# Variants of a minibinder against a ribonuclease HI family protein

The target was a ribonuclease HI family protein from a Chloroflexota bacterium.

Target sequence: MRGVPRHRHLVGHADPAQGRRARAVRELRPHPRRQLTKFLRLRTDGASRGNPGPAAAGIVIEDEEGMKLKAMHRWLGVMTNNEAEYHALIDGLKAVESWKPDTLEVCLDSKLIVEQVNGGYRVKEERLKTLNARAKELLASFPDVKVKHVAREQNKRADYLANQALDEHGKG

Starting binder sequence: DEARERARRDAARLLAVLGLPNKELIEDFAAHRAPPSYSRRRDPHTGREVLSVRMGNVTVHPEFPLTEEELARVREIVA

Predicted complex (target, then binder):
Amino acid sequence: MRGVPRHRHLVGHADPAQGRRARAVRELRPHPRRQLTKFLRLRTDGASRGNPGPAAAGIVIEDEEGMKLKAMHRWLGVMTNNEAEYHALIDGLKAVESWKPDTLEVCLDSKLIVEQVNGGYRVKEERLKTLNARAKELLASFPDVKVKHVAREQNKRADYLANQALDEHGKG
Amino acid sequence: DEARERARRDAARLLAVLGLPNKELIEDFAAHRAPPSYSRRRDPHTGREVLSVRMGNVTVHPEFPLTEEELARVREIVA
């Protein structure tokens, strides 16, 4: 394993990669061959320091094999933890939308948000109602999407990125 | 307004290089009217050098090295 540090190759970094087509050559073949199926996994986490408090989003996009393709973090301003979780989800969905995956698996470590977007819980808070509606609208744009709850240990990279955004905002 | 249009243009170009084109993200970034920037740093968890591209309140990490061509594009857009 250590003799294959080709993370850049595995994530399809430059030209032949899955997340990045070699420039013009492959647009001649815009159709996905047998890849009429294209799987992406989206992991998001919203963090706040206080409830409400300074908040940020962490977003990780993976391929089917778990190779990390892209990551993002965003400082969100001051809000509650649940609001931050929704903003992270919404930002993540926007980030994957233009890739038009055939199958999208969305992973959150917030059971509340998962149940609210899957219709298991009523959303009572007015601010969350608007965010919930936006998230559902984005989810509906994907032909095959699943939103699942995962253990915090399975969402560590997204958590790290959200906290990195909080730390970086303080430095300027 | 000129600052918003420039920010929109820069965000569209950077997101395309980064493989994340999305009209709503572009408009969100444009609203900040801020010029983009980039930096390189060492990820304390992996010890690897990573590129970070900042657009307003969002930072994107490619998770893999950009090609020389892509790096030249990022530098051109940010300059």

All structures and binding outcomes described here were computed, not measured.

## 1. Positions 24 and 60

The first candidate changed the binder's E to S at position 24 and V to R at position 60. E24, in helix 2, had touched target K94 and formed a salt bridge with R134, while V60, in strand 3, had rested on target M72. The model said the pair weakened the interface, and the starting design remained the running best. The candidate could not be placed reliably on the target. A charge forced against the nonpolar M72 was a plausible cause, though neither edit was tested alone.

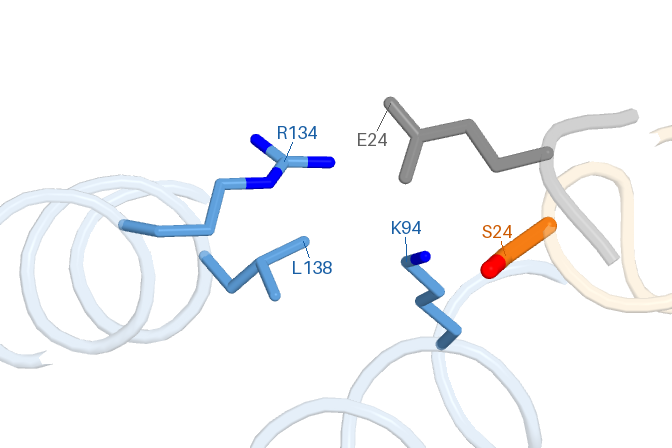
E to S at position 24, overlaid on the earlier pose, with the old side chain gray, the new one orange and target K94, R134 and L138 blue. Dashes in these pictures mark polar contacts in a single prediction; only those that persist from model to model count as bonds in the text.

## 2. Position 20

The edit was L to E at position 20, a loop site that had contacted target K70, M72 and W99. The model estimated that it diminished binding, and it was dropped. No dependable pose emerged, but a carboxylate probably suited the methionine and tryptophan surface poorly.

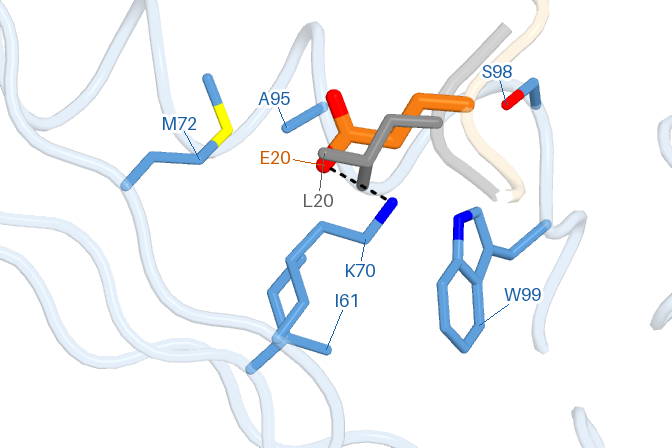
L to E at position 20, near target K70, M72, A95 and W99.

## 3. Position 28

D to E at position 28 lengthened a helix 2 acid that had paired with target K94 and lain near the like-charged D91. The edit left predicted binding essentially unchanged and was not kept. The pose shifted, and the glutamate paired with target R74 while staying close to D91, apparently trading one salt bridge for another without escaping the repulsion.

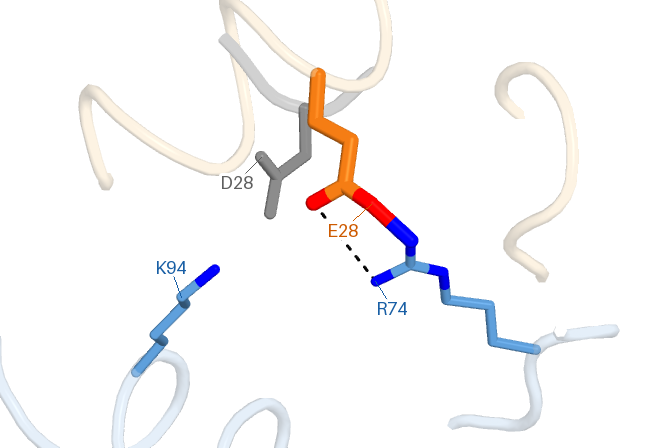
D to E at position 28, with target R74 and K94.

## 4. Positions 52 and 58

This candidate combined S to R at position 52 with V to F at position 58. The serine, in strand 2, had made no lasting contact, and the valine, in strand 3, had leaned on target R74. The pair amounted to a predicted upgrade to binding and became the running best.

In a shifted pose, binder R52 hydrogen-bonded to target H73 and formed a salt bridge with E168, while binder F58 covered target R74 and D91. The charge pair, the broader ring or both could have supplied the gain.

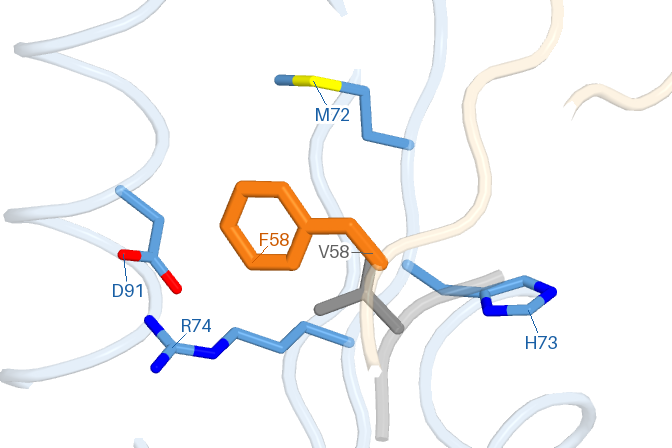
V to F at position 58, with target M72, H73, R74 and D91.

## 5. Position 61

Next came H to I at position 61, in strand 3. The histidine had shared a backbone hydrogen bond with target A71 and touched A71, M72, H73 and L161. Under this variant, the modelled interaction was strongly favoured, and it became the running best.

Isoleucine kept only the backbone bond and the packing against A71, so the contacts did not explain the large gain. Its β-branched side chain may have steadied the strand, and it would cost less to shield from water than a polar histidine.

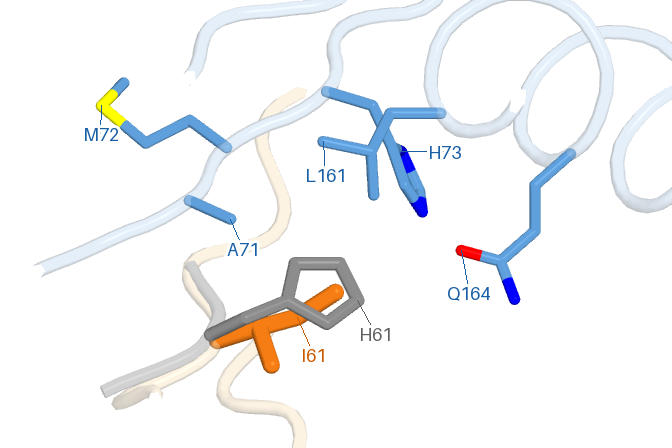
H to I at position 61, with target A71, M72, H73 and L161.

## 6. Position 41

R to S at position 41 replaced a strand 1 residue that had formed a salt bridge with target E168. The predicted effect was that binding became neither stronger nor weaker, and the arginine stayed. Serine found no steady partner, while binder R52 gained a hydrogen bond to target Q164. With R52 also serving E168, the lost bridge was probably dispensable.

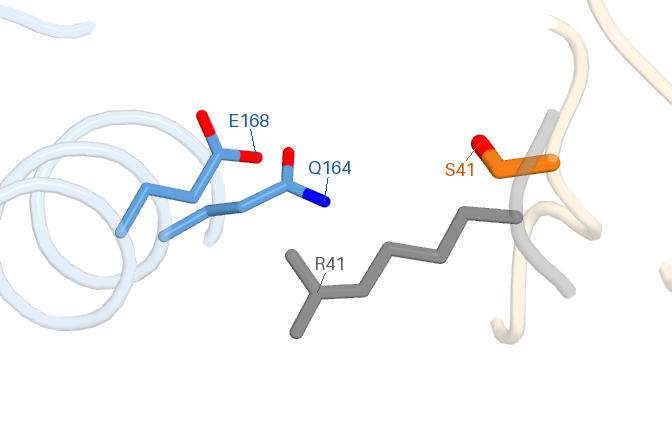
R to S at position 41, with target Q164 and E168.

## 7. Position 24

E to K at position 24 reversed a charge that had lain against target K94, paired with R134 and sat near the acidic E97. The model said the interface stayed about as strong, and the running best stood. Lysine touched target K94 and L138 and paired with E97. This mixed patch seemed to offer a partner to either charge.

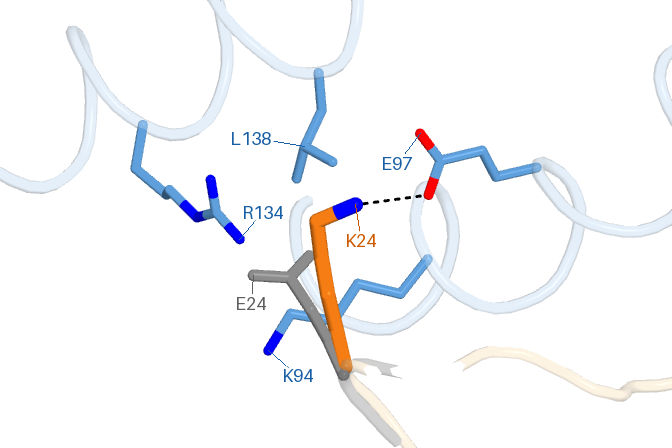
E to K at position 24, with target K94, E97, R134 and L138.

## 8. Position 59

The edit was T to F at position 59, in strand 3, where threonine had rested on target H73 and bonded to it backbone to backbone. The model estimated that the edit boosted binding, and it was carried forward.

Phenylalanine kept both contacts. Elsewhere, binder E24 gained a salt bridge to target K94, binder H45 a hydrogen bond to target R157, and binder E63 a backbone bond to target L69. The benefit may have come from this wider settling as well as from the ring.

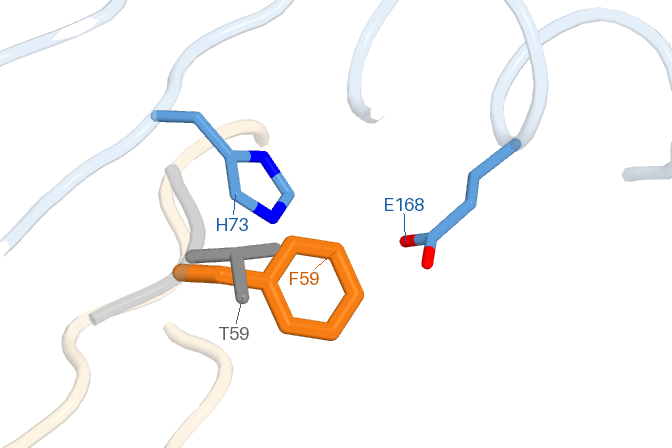
T to F at position 59, with target H73 and E168.

## 9. Positions 29, 59 and 64

This candidate carried F to I at position 29, F back to T at position 59 and F to Q at position 64. F29, in helix 2, had lacked a steady target contact, and F59 had engaged target H73. F64, in a loop, had touched target M67 and L69 and bonded to the L69 backbone. Together the edits strengthened predicted binding, and all three entered the running best.

I29 still had no target partner, and T59 preserved the H73 contacts. Q64 touched M67 and hydrogen-bonded to the backbone of target K68, and binder R52 bonded to target Q164. No single edit could be credited, but the ring at position 59 was evidently not essential in this setting.

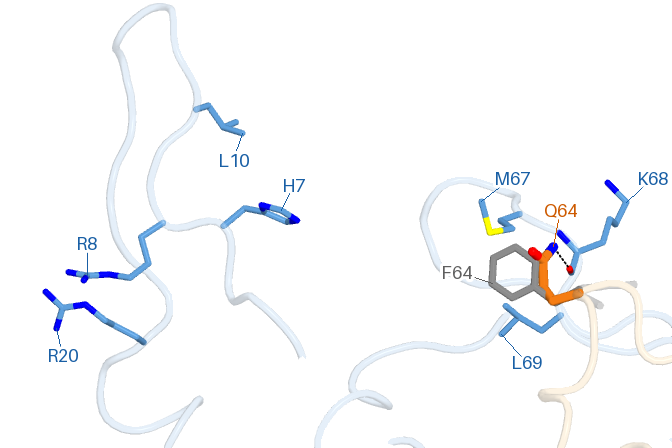
F to Q at position 64, with target residues including M67, K68 and L69.

## 10. Position 45

H to D at position 45 altered a loop residue that had hydrogen-bonded to target R157 and lain against R157 and Y160. It amounted to a neutral edit for predicted binding and was not adopted. Aspartate formed a salt bridge with R157 and still touched Y160, probably an even exchange of polar interactions.

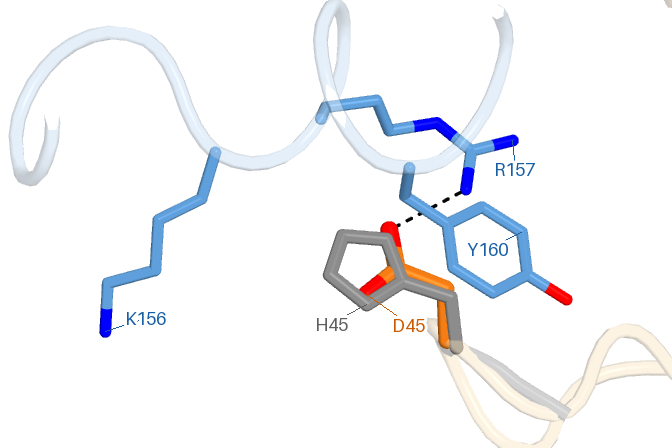
H to D at position 45, with target K156, R157 and Y160.

## 11. Positions 45, 58 and 64

The edits were H to L at position 45, F to I at position 58 and Q to H at position 64. On the target, the histidine had engaged R157 and Y160, the phenylalanine M72, R74 and D91, and the glutamine M67 and K68. Under this variant, the modelled interaction was disfavoured, and the running best stood.

Binder L45 kept its packing but lost the hydrogen bond, I58 no longer reached target D91, and H64 reproduced the glutamine's contacts. The losses at positions 45 and 58 were the likelier causes, although their effects could not be separated.

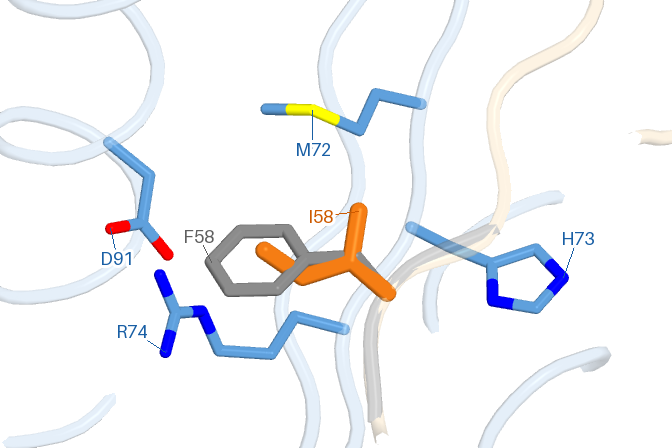
F to I at position 58, with target M72, H73, R74 and D91.

## 12. Position 60

V to I at position 60 enlarged the strand residue that had rested on target M72. The expected effect was neither stronger nor weaker binding, so valine stayed. Isoleucine only grazed target A71 and M72, and binder D28 lost its salt bridge to target R74. The extra carbon appeared to add no useful packing.

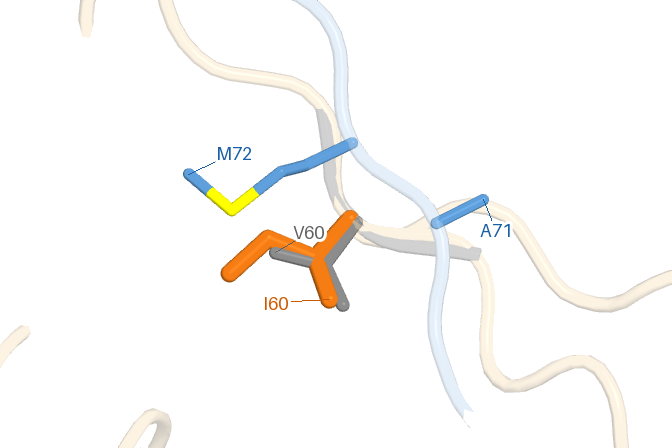
V to I at position 60, with target A71 and M72.

## 13. Positions 25, 28 and 58

This candidate introduced L to P at position 25, D to P at position 28 and F to S at position 58. On the target, the leucine had touched K94 and A95, the aspartate had paired with R74 and K94, and the phenylalanine had covered M72, R74 and D91. The model said the edits greatly weakened the interface, and they were discarded.

Neither proline held a target contact, serine offered only a hydrogen bond to R74, and binder N22 let go of target K94 and E97. Proline cannot donate a backbone hydrogen bond, so the pair probably distorted helix 2. Losing the ring may have added to the damage.

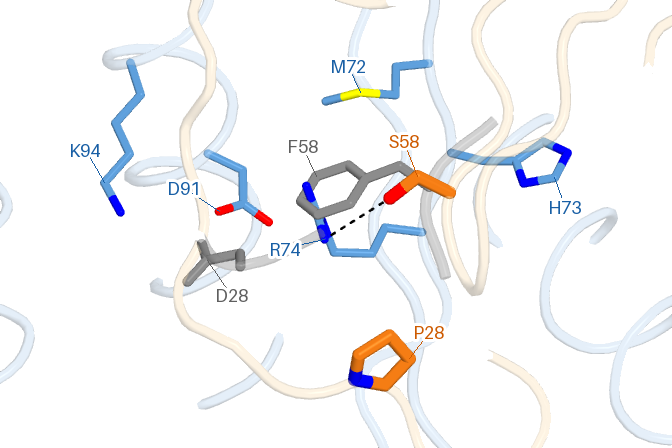
F to S at position 58 and D to P at position 28, with target M72, R74, D91 and K94.

## 14. Positions 24 and 45

E to W at position 24 accompanied H to Q at position 45. The glutamate had paired with target K94 and R134, and the histidine had engaged target R157 and Y160. The model estimated that the edits diminished binding, and neither was kept.

Tryptophan lay against target K94 and L138 without salt bridges, whereas glutamine preserved the histidine's contacts. Loss of charge at position 24 was thus a plausible cause, though it was not isolated.

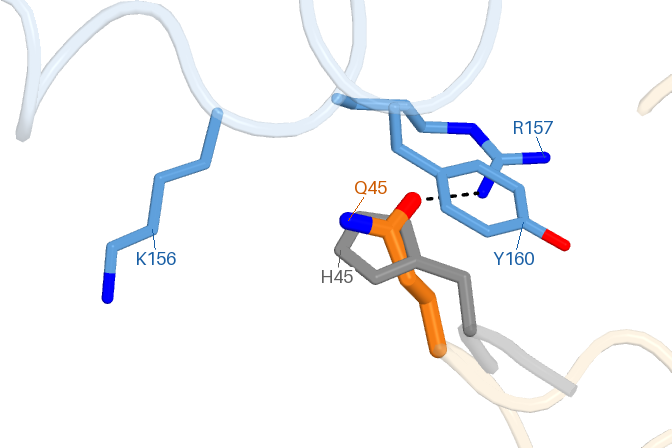
H to Q at position 45, with target K156, R157 and Y160.

## 15. Positions 52 and 57

R to I at position 52 was paired with N to L at position 57. The arginine had bonded to target Q164 and E168, and the loop asparagine had touched target R74 and bonded to the W75 backbone. The edits left predicted binding about the same, and the running best was retained.

I52 had no steady partner, but binder R54 took up a salt bridge with E168. L57 kept the backbone-to-backbone bond and rested on W75. These replacements may have offset the losses.

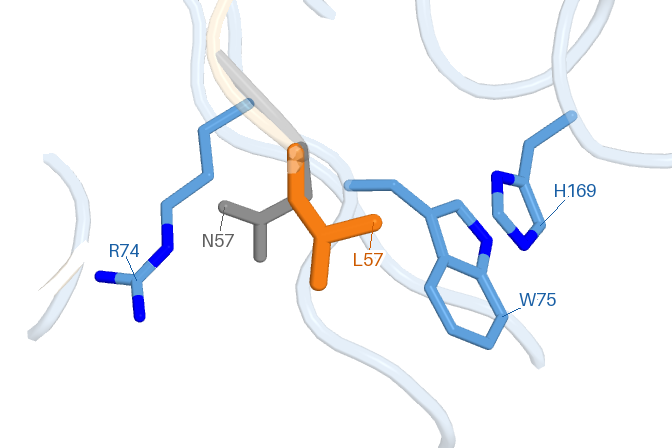
N to L at position 57, with target R74, W75 and H169.

## The best design and what the target favoured

Candidate 9 was the best overall, with predicted binding far better than the start. It carried F to I at position 29, S to R at position 52, V to F at position 58, H to I at position 61 and F to Q at position 64.

Final binder sequence: DEARERARRDAARLLAVLGLPNKELIEDIAAHRAPPSYSRRRDPHTGREVLRVRMGNFTVIPEQPLTEEELARVREIVA

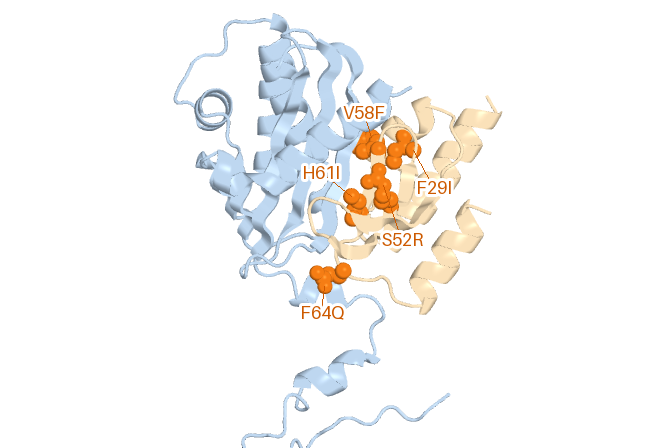
The final complex, with the target pale blue, the binder pale orange and side chains that differ from the start as orange spheres.

The predictions favoured a binder whose backbone at positions 57, 59 and 61 paired with target W75, H73 and A71. Isoleucine at 61 gave the largest gain from a single edit. The best design also placed a compact nonpolar residue at 60 against target M72, and phenylalanine at 58, whose support came only from combined edits. At 59, phenylalanine helped alone, yet threonine served in the best combination.

Beside this strand, the predictions favoured leucine at 20 against target M72 and W99, and an unbroken helix 2 bringing leucine at 25 and an acid at 28 toward target K94. Position 24 accepted either charge, and the polar contacts from 41, 45 and 52 appeared replaceable. The predictions argued against an acid at 20 and, on the evidence of combined edits, against arginine at 60, tryptophan at 24, smaller residues at 58 and prolines in helix 2.